Side-chain changes in an antibody Fv against a Blastococcus DUF3263 protein

The binder covers a largely helical surface near the N terminus of its target, the DUF3263 domain-containing protein from Blastococcus sp. CCUG 61487. This surface combines acidic, basic and aromatic side chains from neighboring helices and the loops that follow them. All structures and binding effects described here are predicted by computation, and none has been measured.

Target sequence: MADEDHAILRFADQWWRTPGAKEVAIVDQFGITPTRFYQRLAHLIRQPAAAAAEPVLVHRLQRILARRQARRHHTTGGQR

Starting heavy and light variable domains: VH: EVQLVQSGAEVKKPGASVKVSCKASGYSITGYLMHWVRQAPGQGLEWMGRINLDDGDANYAQKFQGRVTMTRDTSISTAYMELSRLRSDDTAVYYCARFPLDYWGQGTLVTVSS VL: QSVLTQPPSVSEAPRQRVTISCSGSSSNFGSSNFHWYQQLPGKAPKLLIYYDNSRPAGVSDRFSGSKSGTSASLAISGLQSEDEADYYCAAFQLSVRHEVFGGGTKLTVL

Predicted starting complex, target first:
């Protein structure tokens, strides 16, 4: 798994006070839109190499993506 | 393999400007941030700012706001950092770098002396 | 003075283990991940650790990173003379939307 892809997985797993703070950090740390970031993340966690290298992390990130999709209009409070 | 190659050393007088270039090879630099970091002699690393090489959006450390301009020319895969109104304490090695996935240029020494 | 605090120097004997600390305020770095850079004399910095505990390809497993709250640590085991360098932590400071470097730590292998 390339270092760039691993950085995306590690960033996605950290806790943020608000989804807005995470989205600012995505732009400032990766230089891509949040939409592109989450598209890359969704692609990465489906790869067999990611699940083989980081099974617990990938499982946790699947929950984070599902929660984000369910809450993306009105999310408040801290989350991953 | 990514390489960042910077322009050569410069000697400037106080009040002048300097423009350092950073040419990327081994991949496209569009869609990535390019950071500029300087290091005065015997001192630590100091973040100056970054530019989004895709859209040209730049963000500067407050200390350099008003004196630094970061630009890019994607047709030749090159980023630029220009620092104006130079003073003797701007003497430093200036690095371009891609964070967090580390590719650093070799550094450009800028000496400001009268 | 940096908002990320590192000891100015550490020293340890060859083949031993050393840790280098990096700390910041929770208000500025509570959500931050930490990166570590090695700077050999006369060279550009080199990434050793990204996002607290990940090693780039080609970095020895003698280097490891950890984080607890807003404090990060770099550990170097099996110390060698070529490990003599300056070591910097770095993190994103959300409040100003900037990257920040620690003041640096000079490692001496005695």

Residues are numbered sequentially along each chain, without an antibody numbering scheme. Each variant is compared with the template, the best design up to that point, which is initially the starting Fv.

Light R97K, in CDR-L3, reduces predicted binding. The arginine lies against target V24 and D28 and forms a salt bridge with D28, whereas the lysine variant cannot be placed reliably on the target. Since both residues are positive, the reach and broad hydrogen-bonding edge of the guanidinium group probably matter in addition to charge.

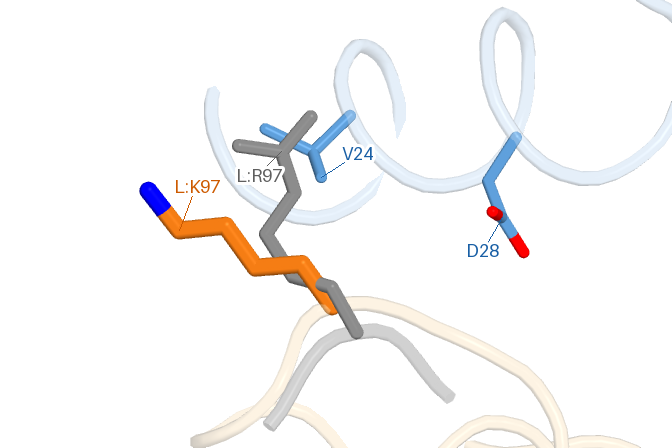
Light R97K beside target V24 and D28, with the old side chain in gray, the new one in orange and target residues in blue. In every panel, a dashed line is a polar contact in that particular model; the description keeps to bonds found in a majority of the models.

With light P56S, in CDR-L2, predicted binding is essentially unchanged. Proline only grazes target D3, and serine forms a hydrogen bond to it. Elsewhere, the backbone of light S31 loses its hydrogen bond to target Q14, which may offset the gain. The template keeps proline.

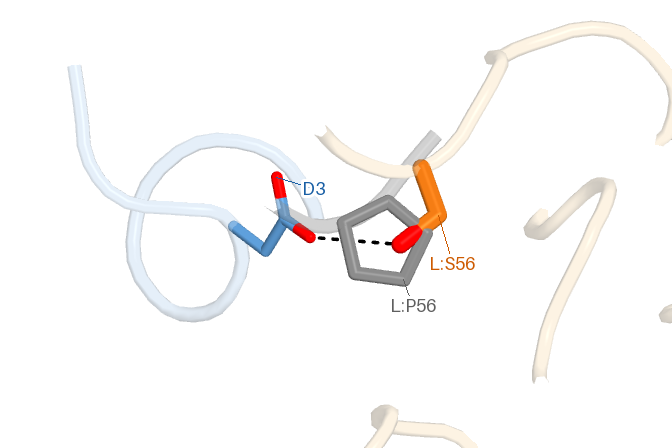
Light P56S beside target D3.

Heavy L33Y, in CDR-H1, is computed to be strongly unfavorable. Leucine rests on target Q29, F30 and G31, where a helix gives way to a loop. No dependable binding pose emerges with tyrosine, whose longer, rigid side chain may fit this spot poorly.

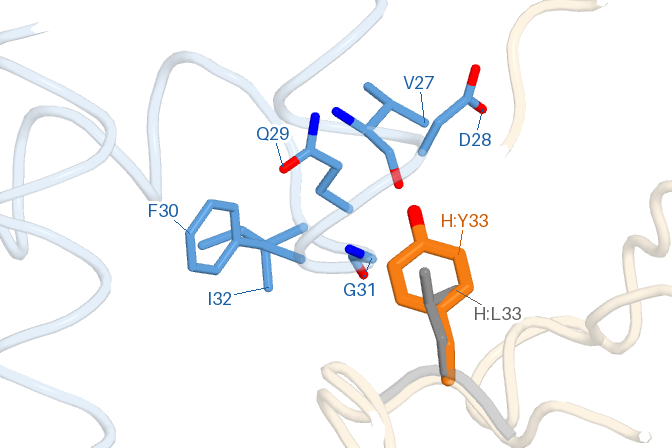
Heavy L33Y, overlaid on the template pose, with target residues V27 through I32.

When heavy L33T is combined with light Y51W, in CDR-L2, predicted affinity decreases sharply. Light Y51 ordinarily packs against target A7, R10 and F11, hydrogen-bonds to Q29, and bonds to R10 through its backbone. Threonine offers less nonpolar surface than leucine, and tryptophan is bulkier than tyrosine and lacks its hydroxyl. The variant's pose is uncertain, and the loss cannot be assigned to either mutation alone.

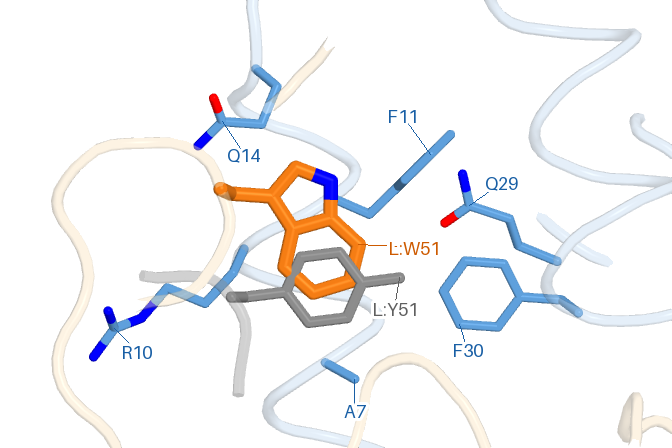
Light Y51W with target A7, R10, F11, Q14, Q29 and F30.

Predicted binding is greatly reduced by heavy L101R, in CDR-H3. Leucine packs against target D3 and E4, and the arginine variant yields no trustworthy model of the complex. Although these acidic neighbors might seem to invite a positive charge, the position appears better served by a compact nonpolar side chain.

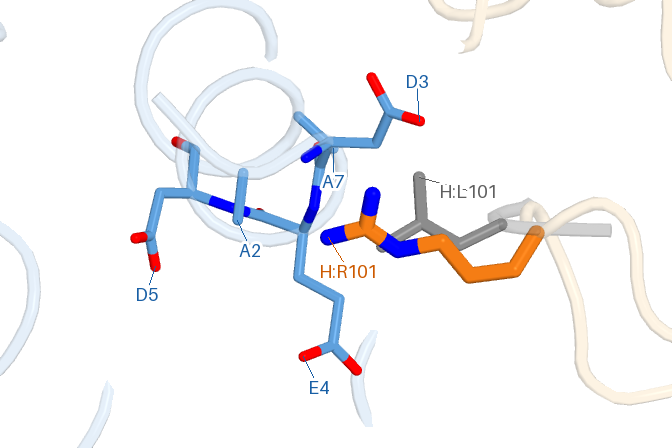
Heavy L101R, overlaid on the template pose, with target A2, D3, E4, D5 and A7.

Light Y51E on its own causes a large decrease in predicted affinity. The binder no longer settles into a well-defined position. Glutamate could in principle pair with target R10, but it removes the ring that covers A7 and F11 and probably brings a charge into a partly nonpolar site.

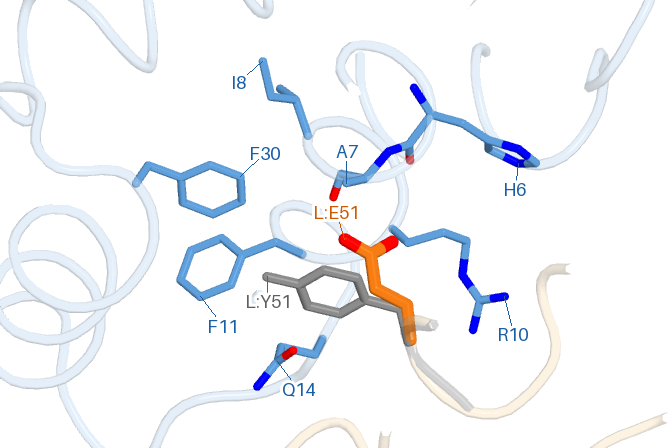
Light Y51E, overlaid on the template pose, with target A7, R10, F11 and nearby residues.

For heavy Y32D, in CDR-H1, the computed effect is highly unfavorable. The tyrosine makes only marginal contact with target F30, yet the aspartate variant has no reliable pose. The direct contacts do not explain so large an effect. The ring may support the loop, or the new charge may be repelled by nearby target E4.

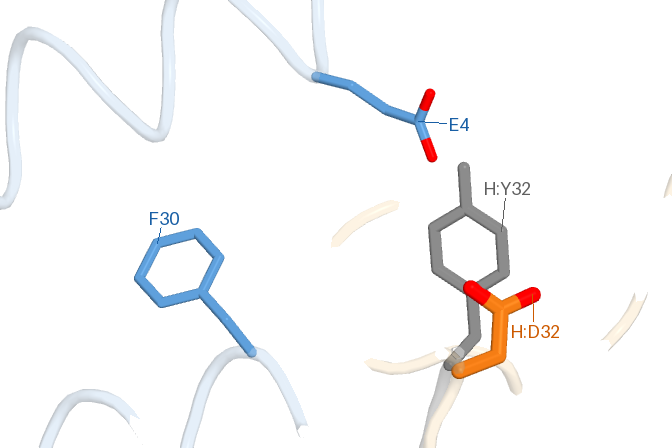
Heavy Y32D, overlaid on the template pose, with target E4 and F30.

Light Y51R lowers predicted affinity. The binder adopts a different pose, in which arginine forms a salt bridge with target E4, hydrogen-bonds to the Q29 backbone and packs on Q29 and F30. These interactions apparently do not make up for leaving the tyrosine's site on A7, R10 and F11. None of the mutations so far is carried forward.

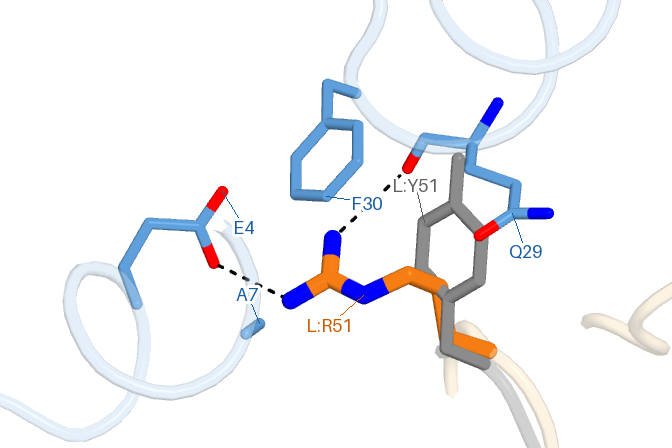
Light Y51R with target E4, A7, Q29 and F30, with the template binder overlaid on the variant's pose.

With light P56R, predicted binding is improved, and this variant becomes the template. Arginine, like proline, has little contact with target D3. The gains appear elsewhere, as light Y51 packs against target F30 and light L94 against target A21. Local contacts do not account for the result. Because serine at this position makes no net difference, longer-range attraction to the acidic D3 region is a more plausible cause than removal of proline alone.

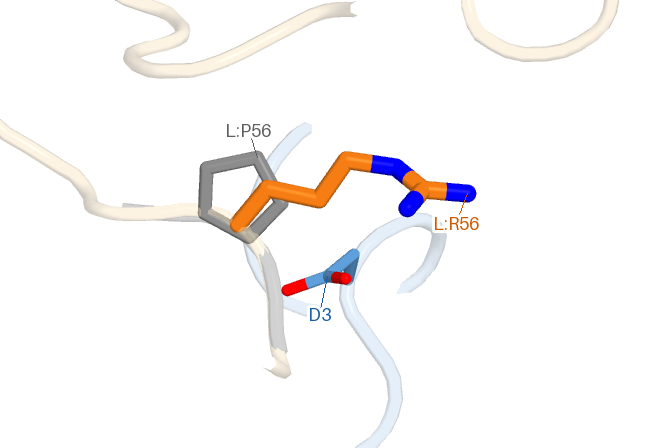
Light P56R beside target D3.

Heavy D102F in CDR-H3 together with light S54V in CDR-L2 increases predicted affinity, and both mutations enter the template. The aspartate has no consistent target contact, while phenylalanine packs on target D3 and E4 and removes a negative charge near them. Valine exchanges the serine's hydrogen bond to target R10 for packing on H6 and R10.

The surrounding interface also shifts. Heavy I29 now contacts target R40, heavy T30 contacts target E4, and heavy Y32 forms a backbone-to-backbone hydrogen bond with target F30. Among the losses are the salt bridge from heavy R98 to target E4 and the packing of light S31 on target W16. Added nonpolar contact may outweigh these losses, but the contributions of the two mutations are not separated.

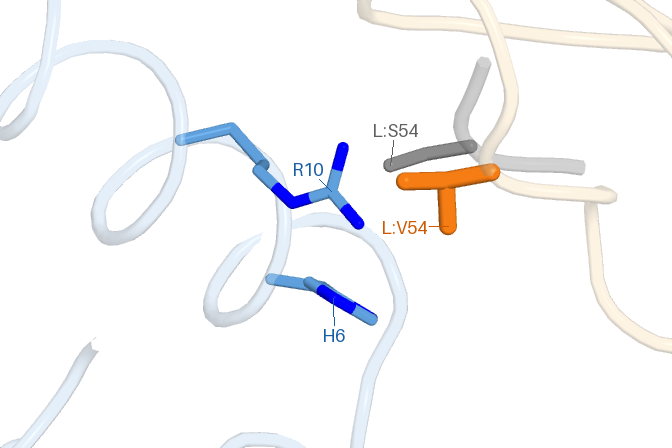
Light S54V with target H6 and R10.

The pair heavy L33W and light Y51E is computed to be very unfavorable and is not retained. Tryptophan hydrogen-bonds to the backbone of target V27 and D28 and keeps contact with F30 and G31, but no longer packs on Q29. Glutamate preserves the contacts with target A7 and R10 but loses F11. Heavy S28, I29 and T30 also give up contacts with target E4 or R40. Light Y51E alone is strongly unfavorable in the earlier template, so it could account for the predicted loss, and the effect of tryptophan remains unresolved.

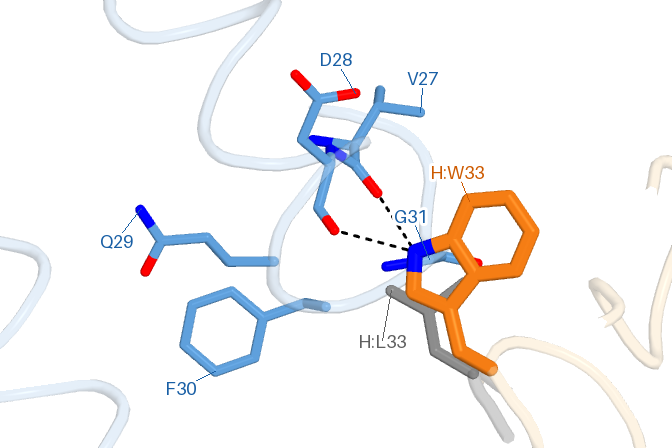
Heavy L33W with target V27, D28, Q29, F30 and G31.

Heavy I29V, in CDR-H1, leaves predicted binding about the same. Isoleucine packs on target R40 and hydrogen-bonds to E4 through its backbone, whereas the shorter valine only brushes both. These contacts therefore seem to contribute little. Isoleucine stays in the template.

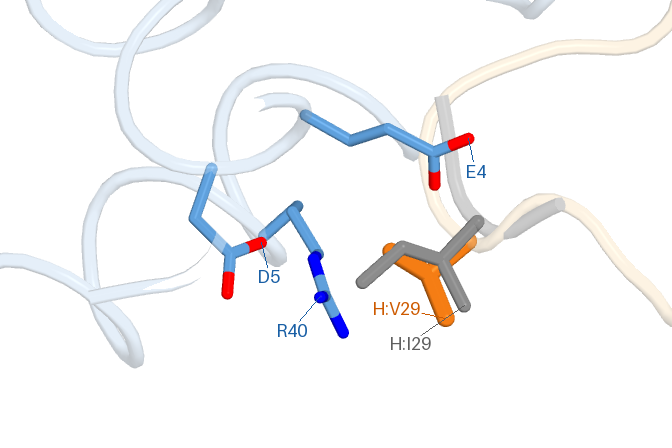
Heavy I29V with target E4, D5 and R40.

Predicted affinity increases with heavy P100Q, in CDR-H3, which is carried into the template. Proline scarcely reaches target A7, while glutamine hydrogen-bonds to Q29 and packs against Q29 and F30. Neighboring heavy F99 moves from target Q29 onto E4 and A7, and heavy T30 loses its packing on target E4. A neutral amide is a natural partner for Q29, and replacing proline may also let the loop fit more closely between the helices.

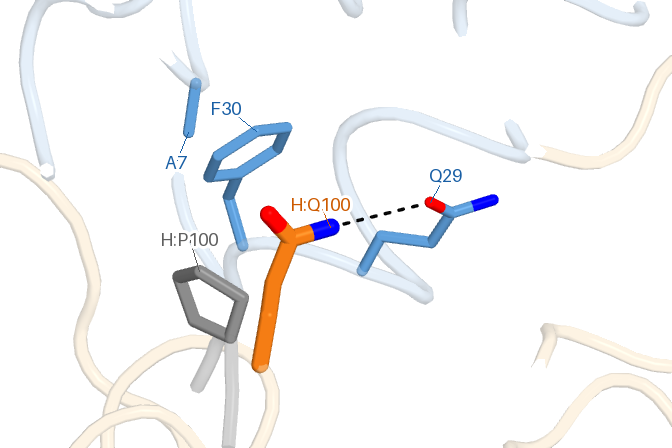
Heavy P100Q with target A7, Q29 and F30.

Light S31R, in CDR-L1, is computed to be roughly neutral and is not adopted. The backbone hydrogen bond to target Q14 persists, and arginine adds packing on W15. An interaction made through the backbone may explain why this position accepts so different a side chain.

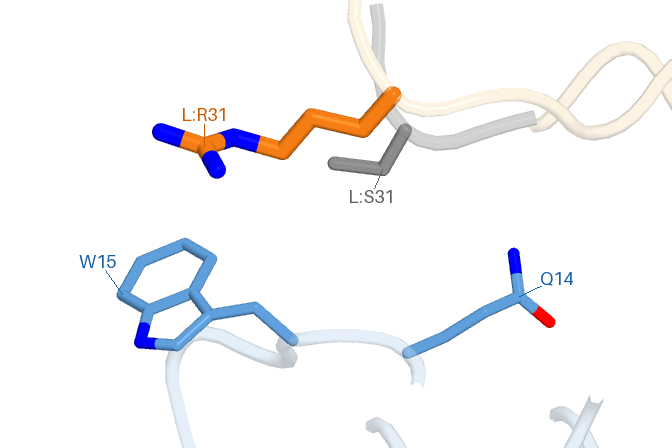
Light S31R with target Q14 and W15.

With light Y51V, predicted binding is reduced. Valine keeps the packing on target A7 and R10 and the backbone hydrogen bond to R10, but does not reach F11. Light V54 also loses contact with target R10, while light S31 gains a hydrogen bond to the target W15 backbone. Taken with the glutamate and arginine variants, this suggests that the site needs the size and flat surface of tyrosine, beyond simply being uncharged.

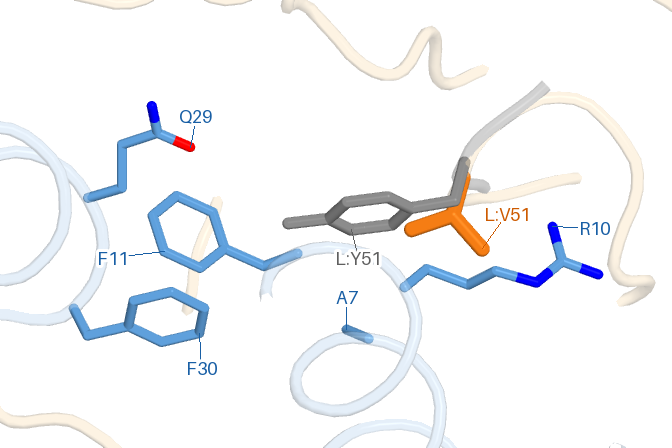
Light Y51V with target A7, R10, F11, Q29 and F30.

Light Y50N, at the framework position just before CDR-L2, decreases predicted affinity. Tyrosine hydrogen-bonds to target D3 and lies across D3, H6 and A7, whereas asparagine makes only glancing contact with D3 and A7. Light R56 now forms a salt bridge with target D3, but this apparently cannot replace the ring's coverage of the helix. The template retains tyrosine.

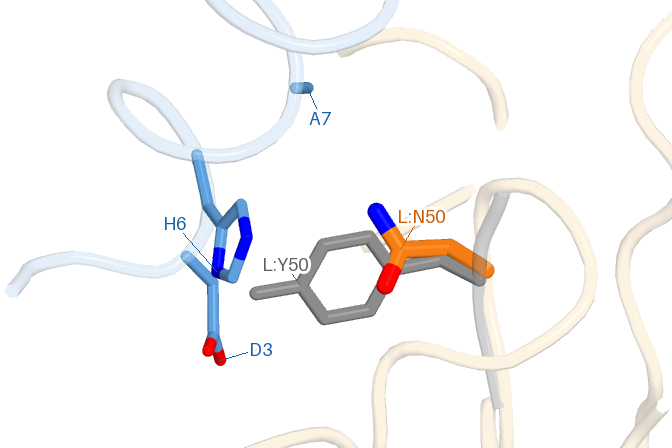
Light Y50N with target D3, H6 and A7.

The best design overall carries heavy P100Q and D102F with light S54V and P56R. Its predicted binding is greatly improved over the starting Fv, and its interface is modelled with confidence.

Final sequences: VH: EVQLVQSGAEVKKPGASVKVSCKASGYSITGYLMHWVRQAPGQGLEWMGRINLDDGDANYAQKFQGRVTMTRDTSISTAYMELSRLRSDDTAVYYCARFQLFYWGQGTLVTVSS VL: QSVLTQPPSVSEAPRQRVTISCSGSSSNFGSSNFHWYQQLPGKAPKLLIYYDNVRRAGVSDRFSGSKSGTSASLAISGLQSEDEADYYCAAFQLSVRHEVFGGGTKLTVL

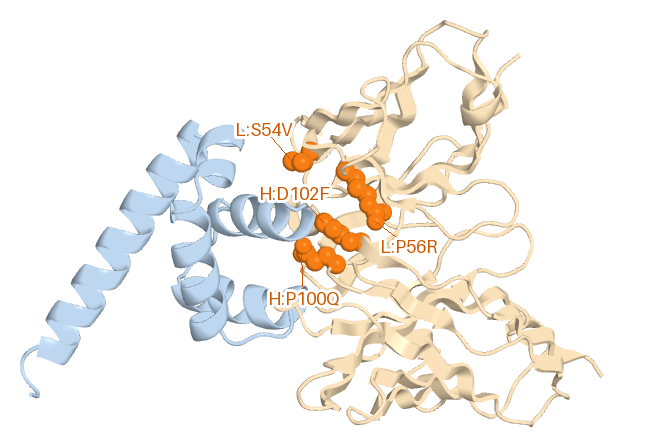
The final complex, with the target in pale blue, the binder in pale orange and side chains that differ from the start as orange spheres.

The predictions favor broad aromatic and nonpolar coverage of the target's first helix, from D3 to F11. Light Y50 and Y51 are central to this, with heavy F99 and F102 and light V54 extending the covered area, although the last two are supported only as a pair. A positive residue at light 56, near target D3, is also favored. On the adjoining target segment, D28 pairs with heavy R50 and light R97, Q29 takes a hydrogen bond from a neutral amide at heavy 100, and Q29 through G31 accommodate leucine at heavy 33. Heavy Y32 bonds to the target F30 backbone, while heavy 29 and light 31 tolerate the substitutions tried.

The predictions argue against shrinking either light-chain tyrosine, placing a charge of either sign at light 51, or substituting lysine at light 97. They also disfavor aspartate at heavy 32, tyrosine at heavy 33 and arginine at heavy 101. On this surface, a new hydrogen bond or salt bridge does not appear to compensate for the loss of a well-packed aromatic ring.